# Tuning a nanobody against phosphoglycerate mutase

The starting design is a 117-residue nanobody that rests all three CDR loops on a largely helical face of 2,3-diphosphoglycerate-dependent phosphoglycerate mutase from Eubacteriales.

Target: MEKVLCMNKKIYLIRHGKIDIGNEKRYLGITDLSLDHEGIAQAKFLKSYFKQIPIEKIFTSPLTRCLQTTKIICEEKKQIFIPIKEFTEINMGIWENKPISYIKKNFPQAYEDRGGNLGSFIPPEGESFNQLASRVLLAFDSIVDRYARNIMIVAHAGVNRVILSYILGLSIEDIFSIQQPYGCVNELICNDANKKWEYKRLI

Starting nanobody: EVQLVESGGGLVQPGRSLTLSCAASGSFFRGYTAGWYRQAPGKQRELVAAISRRVIYYADSVKGRFTISRDNAKNSIYLQMNSLRPEDTALYYCARFFFLEEGEYYWGQGTQVTVSS

Folding the sequences together gives this model.
Amino acid sequence: MEKVLCMNKKIYLIRHGKIDIGNEKRYLGITDLSLDHEGIAQAKFLKSYFKQIPIEKIFTSPLTRCLQTTKIICEEKKQIFIPIKEFTEINMGIWENKPISYIKKNFPQAYEDRGGNLGSFIPPEGESFNQLASRVLLAFDSIVDRYARNIMIVAHAGVNRVILSYILGLSIEDIFSIQQPYGCVNELICNDANKKWEYKRLI
Amino acid sequence: EVQLVESGGGLVQPGRSLTLSCAASGSFFRGYTAGWYRQAPGKQRELVAAISRRVIYYADSVKGRFTISRDNAKNSIYLQMNSLRPEDTALYYCARFFFLEEGEYYWGQGTQVTVSS
Repeated sequence: MEKVLCMNKKIYLIRHGKIDIGNEKRYLGITDLSLDHEGIAQAKFLKSYFKQIPIEKIFTSPLTRCLQTTKIICEEKKQIFIPIKEFTEINMGIWENKPISYIKKNFPQAYEDRGGNLGSFIPPEGESFNQLASRVLLAFDSIVDRYARNIMIVAHAGVNRVILSYILGLSIEDIFSIQQPYGCVNELICNDANKKWEYKRLI
Repeated sequence: EVQLVESGGGLVQPGRSLTLSCAASGSFFRGYTAGWYRQAPGKQRELVAAISRRVIYYADSVKGRFTISRDNAKNSIYLQMNSLRPEDTALYYCARFFFLEEGEYYWGQGTQVTVSS
């Protein structure tokens, strides 16, 4: 069995480009929004950034904002990309596309319950961050284990935070300390010799 | 061609333990998630436990009672089932899967676990 050192492999974990959600922050998960004009520009910048960086496999969330970002990045590479349903953003259930202020005003107990129990709280008809972590991390680990060279994953803030919390050894309760702006690029390198991950945000 | 060979099912009393085994040839599990599904009569098949190289998953209904493990030398996975309950009664399937395409799933024949007094 050939043993491959993780230090020669980079995983590029990318958040999709900007979407238009209006003037208020909203709970947005599986609601399927397209990139806005700024998000398209961000994806075109990433296309240029990755032009000279060899990538063995490219994976993406199947949601439109990630498909669009990935399609633009791959536009001149003539390289296929593979949608992975497990990288779909957290399902916020009946909270989908509602302003945070609306939930605070109309469901204050549920709002506080989530704030105190981020990992376990399930919005009605949705999923918890622990459930998200379960599907995301199984897929992530399998993909990392299967491919020997550089990998790209285009996904969402929640998905990326779950992966990064695993990489950094952070509790799910602390994932919002991890900044994931639109169009960001996280570089992950697995050091097989000491079983540690190296992480930095490139963009 | 790889065959998945399952064993360890049976009839047990509540509170007792069973160990399920699933063996394959070669390096069948590398790069994939392997796991145990179960299907009770009249219910949909559900994932009970899964294991990749570094990550383990358990369904909430079995956390703390079931333990999945992998033995790379024997190219096998196991499900240790402790404190069994009647609701654990089901046909248990060993599976190897990858998240890309449904055609990448490999299934065993299933082994029956029945928990009753």

Numbering is sequential along each chain, without an antibody scheme. CDR1 meets target Ser142, Asp145 and Arg146. CDR2 gathers around target Asp141 and Leu138, while CDR3 reaches target Phe59, Ile84 and Glu86. Every structure and outcome here is computed, and nothing is measured.

## 1. L100G/E102G/G103S

Problem: How does L100G/E102G/G103S in CDR3 compare with the start?

Solution: It is predicted to bind more tightly and becomes the best design so far. Leu100 lies against target Phe59 and Ile84, whereas Gly100 only grazes target Ile82. Binder positions 102 and 103 make no lasting contact either way, and binder Phe98 leaves target Ser142. The contacts do not explain the gain.

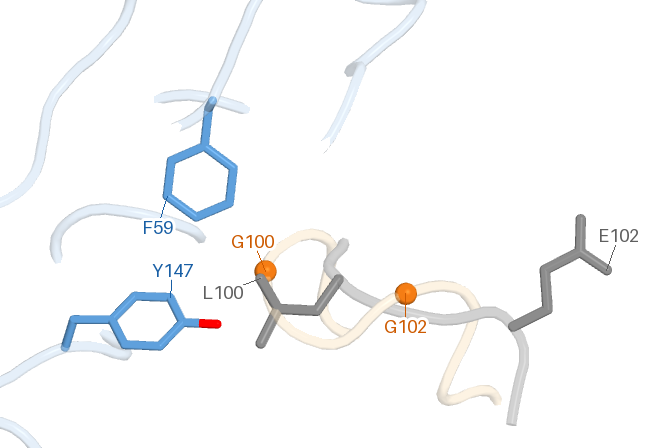
L100G/E102G near target Phe59 and Tyr147, with the old binder overlaid on the new pose, old side chains gray, new ones orange and target residues blue. The close-ups each come from a single predicted structure, whose polar contacts are dashed; the text counts only contacts that most of the models share.

## 2. R54A/V55F

Problem: What does R54A/V55F do to the best design so far?

Solution: The modelled interaction gets much weaker, with no reliable pose. Ala54 cannot form Arg54's salt bridge to target Asp141. Val55 nestles among target Leu137, Leu138 and Tyr166, where phenylalanine may be too bulky.

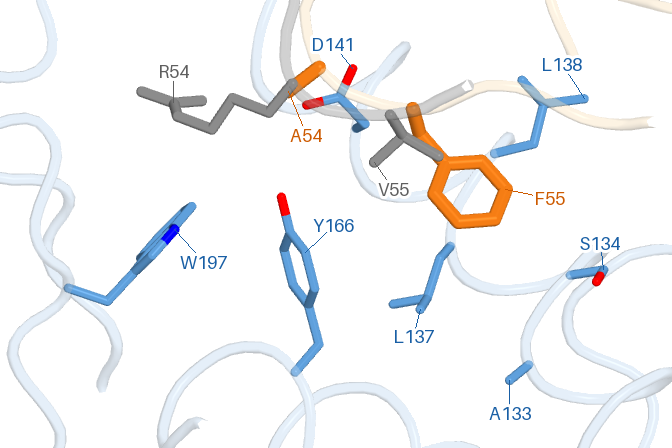
R54A/V55F beside target Leu137, Leu138, Asp141 and Tyr166.

## 3. S52N/F98W

Problem: How does S52N/F98W fare?

Solution: It is predicted to destabilize the complex greatly. Ser52 hydrogen-bonds to target Asp141, and Phe98 leans on target Arg146 and Tyr147. Larger side chains may crowd either site, though the mutant's placement is uncertain.

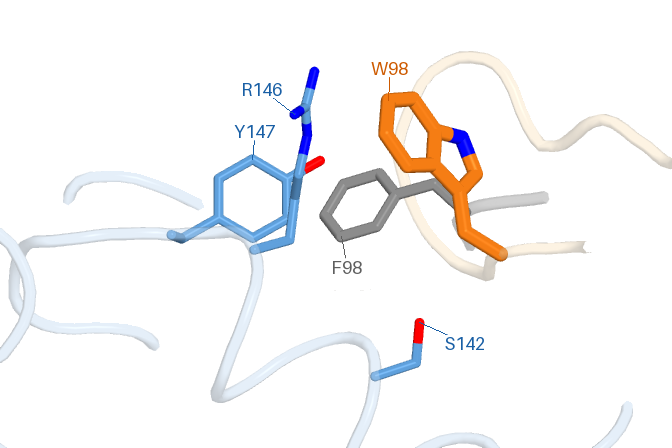
F98W beside target Ser142, Arg146 and Tyr147.

## 4. A50L/S52R

Problem: What follows from A50L/S52R in CDR2?

Solution: The pair is predicted to diminish binding sharply, and no dependable pose emerges. Ala50 touches target Leu138, and Ser52 bonds to target Asp141. Arginine complements that acid's charge, so lack of room is a plausible cause.

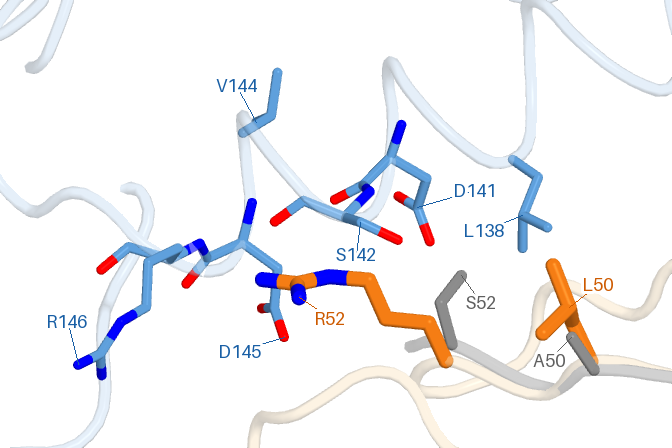
A50L/S52R overlaid on the earlier pose, near target Leu138 and Asp141.

## 5. R53D/R54K

Problem: What happens with R53D/R54K?

Solution: The mutant is predicted to bind far more weakly and cannot be placed reliably. Arg53 forms salt bridges with target Asp145 and Asp192, and Arg54 with target Asp141. Lys54 stays positive, but Asp53 probably repels this acidic patch.

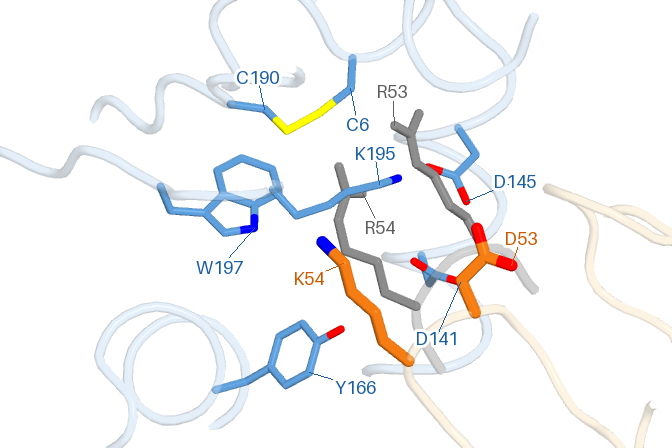
R53D/R54K near target Asp141, Asp145 and Lys195.

## 6. R30K/R53G/R54F

Problem: How does R30K/R53G/R54F affect the complex?

Solution: Severe destabilization is predicted, with the pose unresolved. Arg30 has no persistent contact at this stage, so the likelier cost is losing the salt bridges from Arg53 and Arg54 to the target's aspartates.

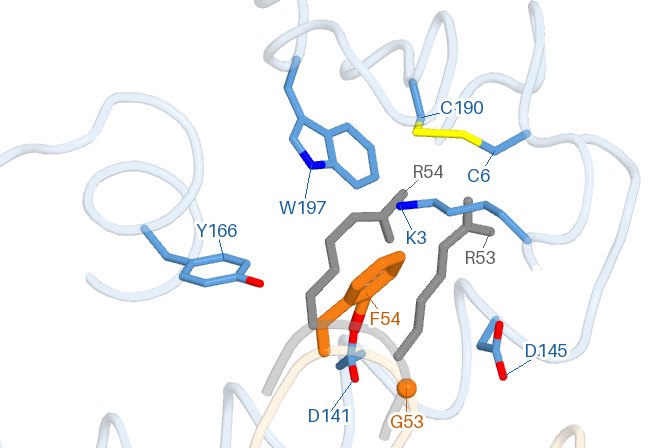
R53G/R54F near target Asp141, Asp145 and Tyr166.

## 7. Y32R/S52G

Problem: What is the effect of Y32R/S52G?

Solution: The modelled interaction becomes far weaker and its geometry uncertain. Tyr32 lies against target Arg146 and hydrogen-bonds to it, so arginine there could bring like charges together. Gly52 lacks the hydroxyl that serine offers target Asp141.

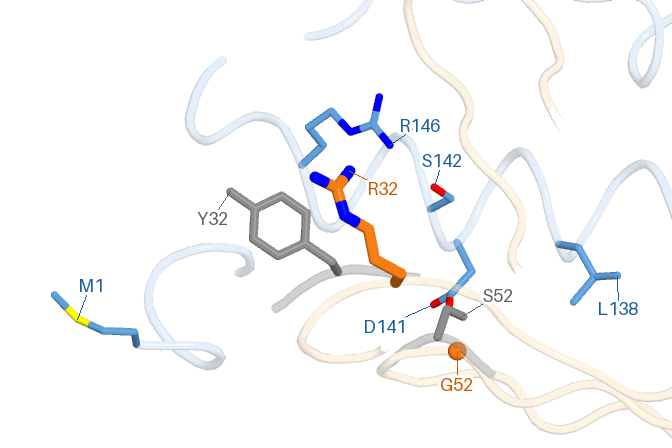
Y32R/S52G near target Asp141, Ser142 and Arg146.

## 8. R54N/V55K

Problem: How does R54N/V55K compare?

Solution: It is predicted to bind more weakly. Asn54 replaces the salt bridge to target Asp141 with a neutral hydrogen bond. Lys55 keeps valine's neighbours but loses its backbone bond to that aspartate, and its charge may sit poorly beside target Leu137 and Leu138.

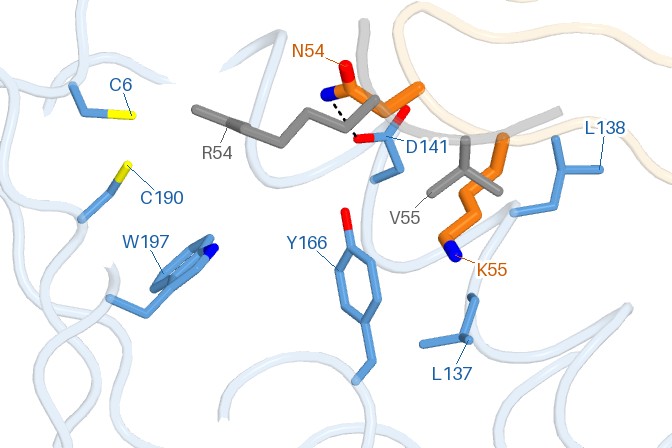
R54N/V55K beside target Leu137, Leu138 and Asp141.

## 9. R53N/R54Y

Problem: What does R53N/R54Y do?

Solution: It is predicted to diminish binding greatly, leaving no trustworthy pose. Both replacements can donate hydrogen bonds, but neither supplies the positive charge that apparently suits target Asp141, Asp145 and Asp192.

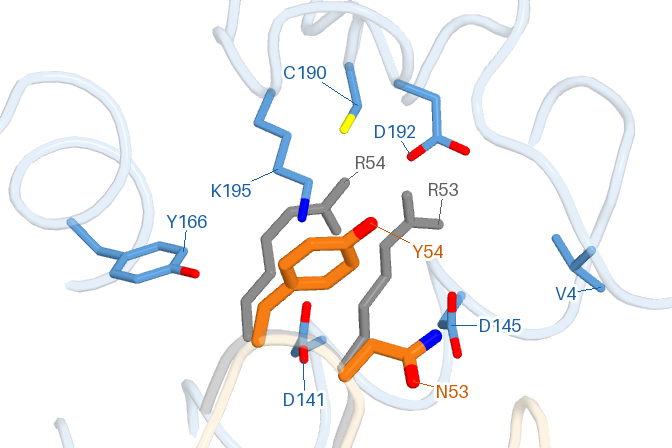
R53N/R54Y overlaid on the earlier pose, near target Asp141, Asp145 and Asp192.

## 10. Y32N/F99E

Problem: What results from Y32N/F99E?

Solution: Much weaker binding is predicted, with no settled pose. Phe99 contacts target Glu86, Leu138, Ala139 and Ser142, so glutamate would trade a nonpolar ring for negative charge beside an acid. Asn32 may be too short to reach target Arg146 as tyrosine does.

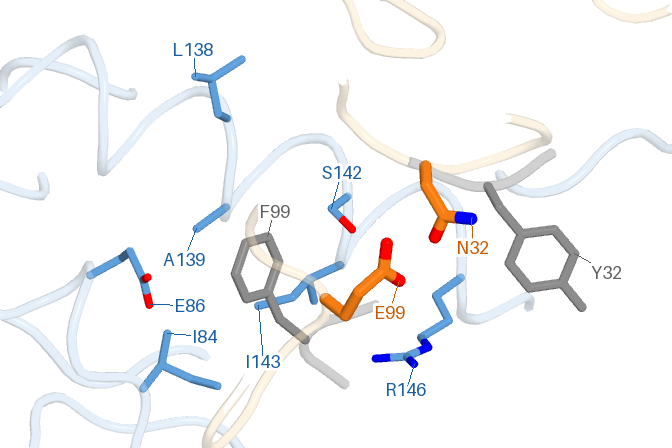
Y32N/F99E near target Glu86, Ala139 and Arg146.

## 11. R30E/F99N

Problem: How does R30E/F99N fare?

Solution: It is predicted to destabilize the complex markedly, and the new contacts are unclear. Asn99 probably cannot fill the ring's place between target Glu86 and Leu138. Arg30 has no steady partner to lose, though its charge reversal could also matter.

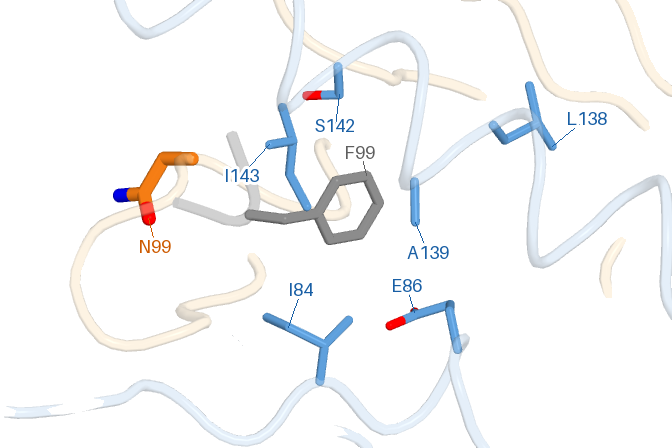
F99N beside target Glu86, Leu138 and Ala139.

## 12. F29L/Y57V

Problem: What happens with F29L/Y57V?

Solution: The modelled interaction gets much stronger, and both mutations are kept. Leu29 reaches target Arg146, whereas Phe29 has no regular contact. Val57 retains tyrosine's contacts with target Ser134 and Leu138. Binder Arg30, Gly31 and Thr33 gain contacts with target Asp145, Ser142 and Leu138, respectively. The smaller side chains may together let CDR1 settle closer.

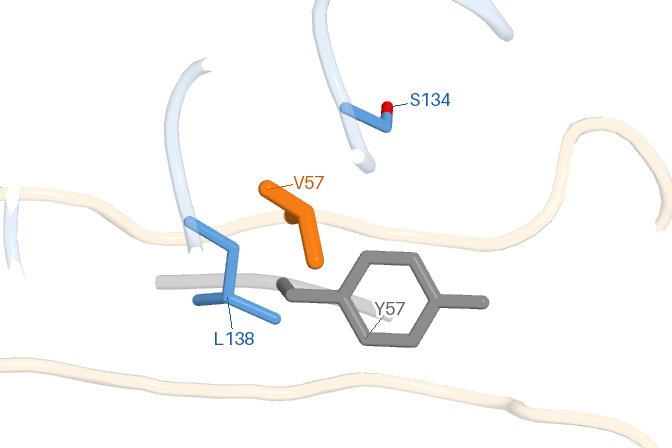
Y57V beside target Ser134 and Leu138.

## 13. R30G/R54E

Problem: What does R30G/R54E do to the best design so far?

Solution: The mutant is predicted to bind far more weakly. Gly30 gives up the salt bridge that Arg30 now makes with target Asp145. Glu54 pairs with target Lys195 in place of target Asp141 and Asp192, and binder Arg53 also loses the latter. The new pairing seems poor compensation.

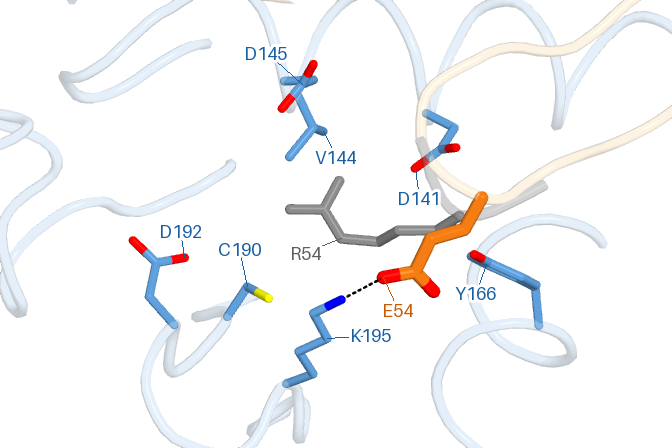
R54E near target Asp141, Asp192 and Lys195.

## 14. R53G/E101P

Problem: What is the effect of R53G/E101P?

Solution: The pair is predicted to diminish binding steeply. Gly53 keeps the backbone bond to target Asp141 but loses the bridges to target Asp145 and Asp192, and neighbouring CDR2 contacts loosen. Pro101 adds contact with target Pro83 while forfeiting a bridge to target Lys57. Lost charge pairing at either site could be responsible.

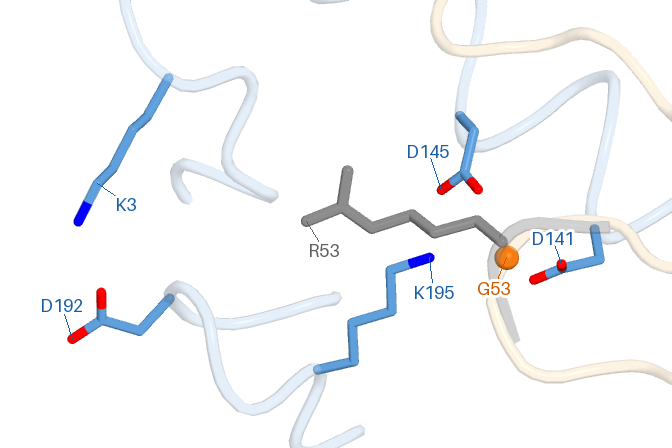
R53G near target Asp141, Asp145 and Asp192.

## 15. R30S/Y58W

Problem: How does R30S/Y58W compare?

Solution: The modelled interaction gets weaker. Ser30 still hydrogen-bonds to the backbone of target Asp145, but lacks arginine's salt bridge and packing. Trp58, replacing an unengaged tyrosine, merely brushes target Ser134 and probably adds little.

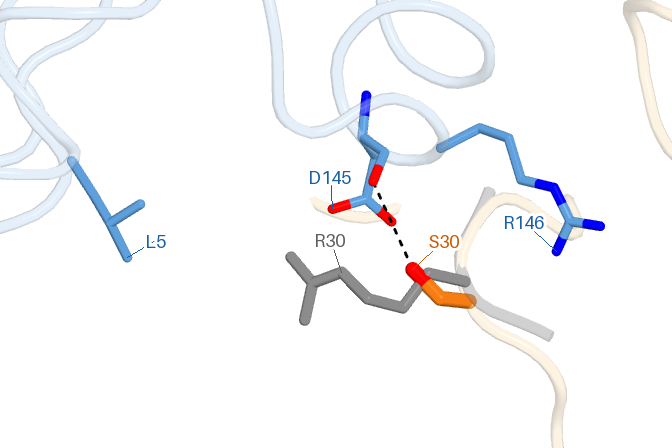
R30S near target Leu5, Asp145 and Arg146.

## 16. L29V/T33Q

Problem: What follows from L29V/T33Q in CDR1?

Solution: It is predicted to destabilize the complex. Val29 still touches target Arg146, but Gln33 rests on target Ser142 instead of Leu138. Binder Arg30 loses packing against target Asp145, and binder Val55 its backbone bond to target Asp141, suggesting a disturbed fit.

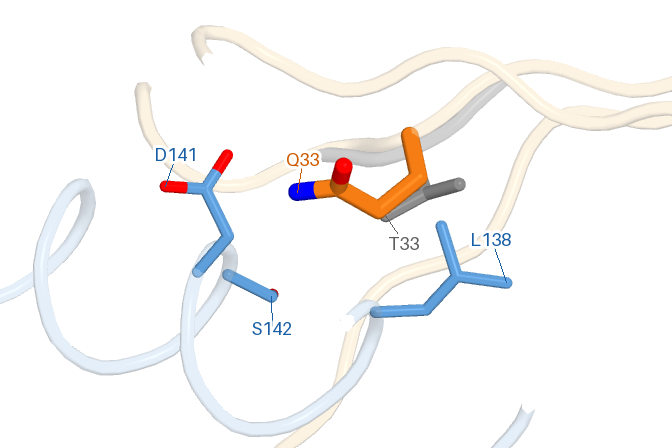
T33Q beside target Leu138, Asp141 and Ser142.

## 17. F97I/F99Y

Problem: What does F97I/F99Y do in CDR3?

Solution: It is predicted to boost binding and is carried forward. Tyr99 keeps phenylalanine's contacts with target Glu86, Ala139 and Ser142, and exchanges target Leu138 for Ile84 and Ile143. Binder position 97 stays out of contact but could act indirectly. Binder Thr33, Asp60 and Ser103 gain contacts with target Leu138, Asn130 and Lys85, respectively, perhaps outweighing losses at binder Gly31 and Glu101.

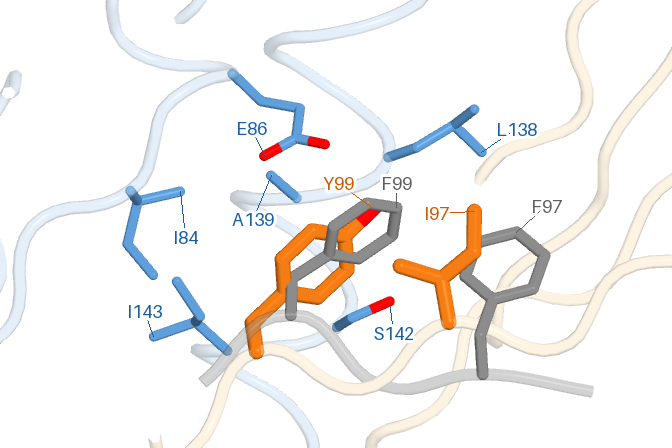
F97I/F99Y with target Ile84, Glu86, Ala139 and Ile143.

## 18. R30S/V57N

Problem: How does R30S/V57N fare?

Solution: It is predicted to bind much more weakly. Ser30 loses salt bridges to target Glu2 and Asp145. Asn57 hydrogen-bonds to the backbone of target Ser134 but leaves target Leu138, which likely prefers a nonpolar neighbour. Binder Arg53 and Arg54 also lose their bridges to target Asp192.

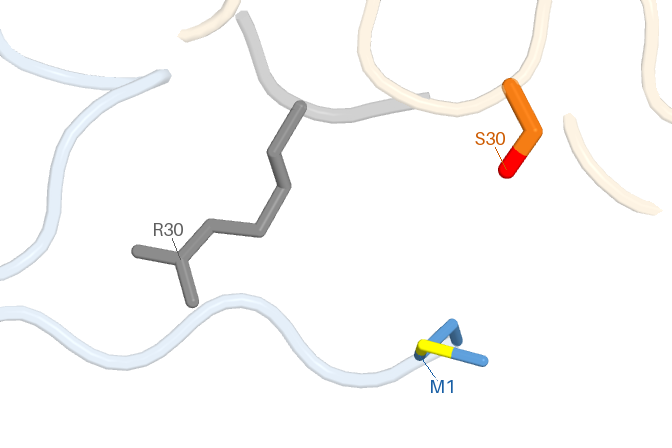
R30S near target Met1, with the old binder overlaid on the new pose.

## The resulting design

The best design overall is mutant 17, carrying F29L/Y57V/F97I/F99Y/L100G/E102G/G103S. Its interface is confidently modelled, and it is predicted to bind far more tightly than the start.

Final nanobody: EVQLVESGGGLVQPGRSLTLSCAASGSFLRGYTAGWYRQAPGKQRELVAAISRRVIVYADSVKGRFTISRDNAKNSIYLQMNSLRPEDTALYYCARIFYGEGSEYYWGQGTQVTVSS

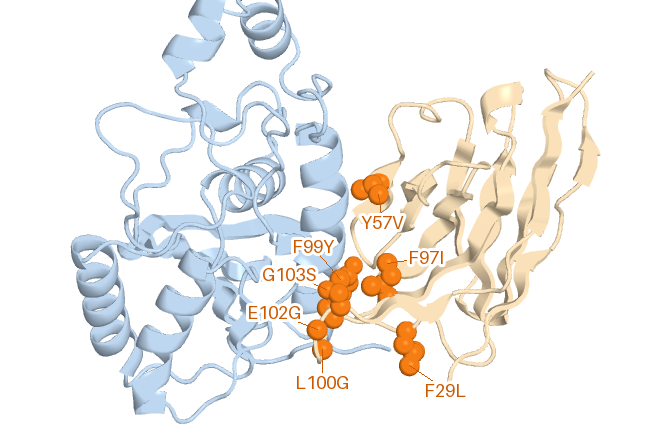
The whole final complex, with the target pale blue, the binder pale orange and mutated side chains as orange spheres.

## What this target wants

Because the mutations come in groups, preferences at single positions are inferences. The predictions favor arginines at binder positions 30, 53 and 54, facing the acidic patch of target Asp141, Asp145 and Asp192. Around target Leu138 and Asp141, they favor compact binder residues: nonpolar Ala50, Val55 and Val57, and hydrogen-bonding Thr33 and Ser52. They also favor an aromatic ring at binder position 99, against target Glu86 and Ala139, with tyrosine in the best design.

The predictions argue against neutralizing or reversing those arginines, enlarging binder positions 33, 50, 52 or 55, making binder position 57 small and polar, or replacing the ring at 99 with an acid or amide.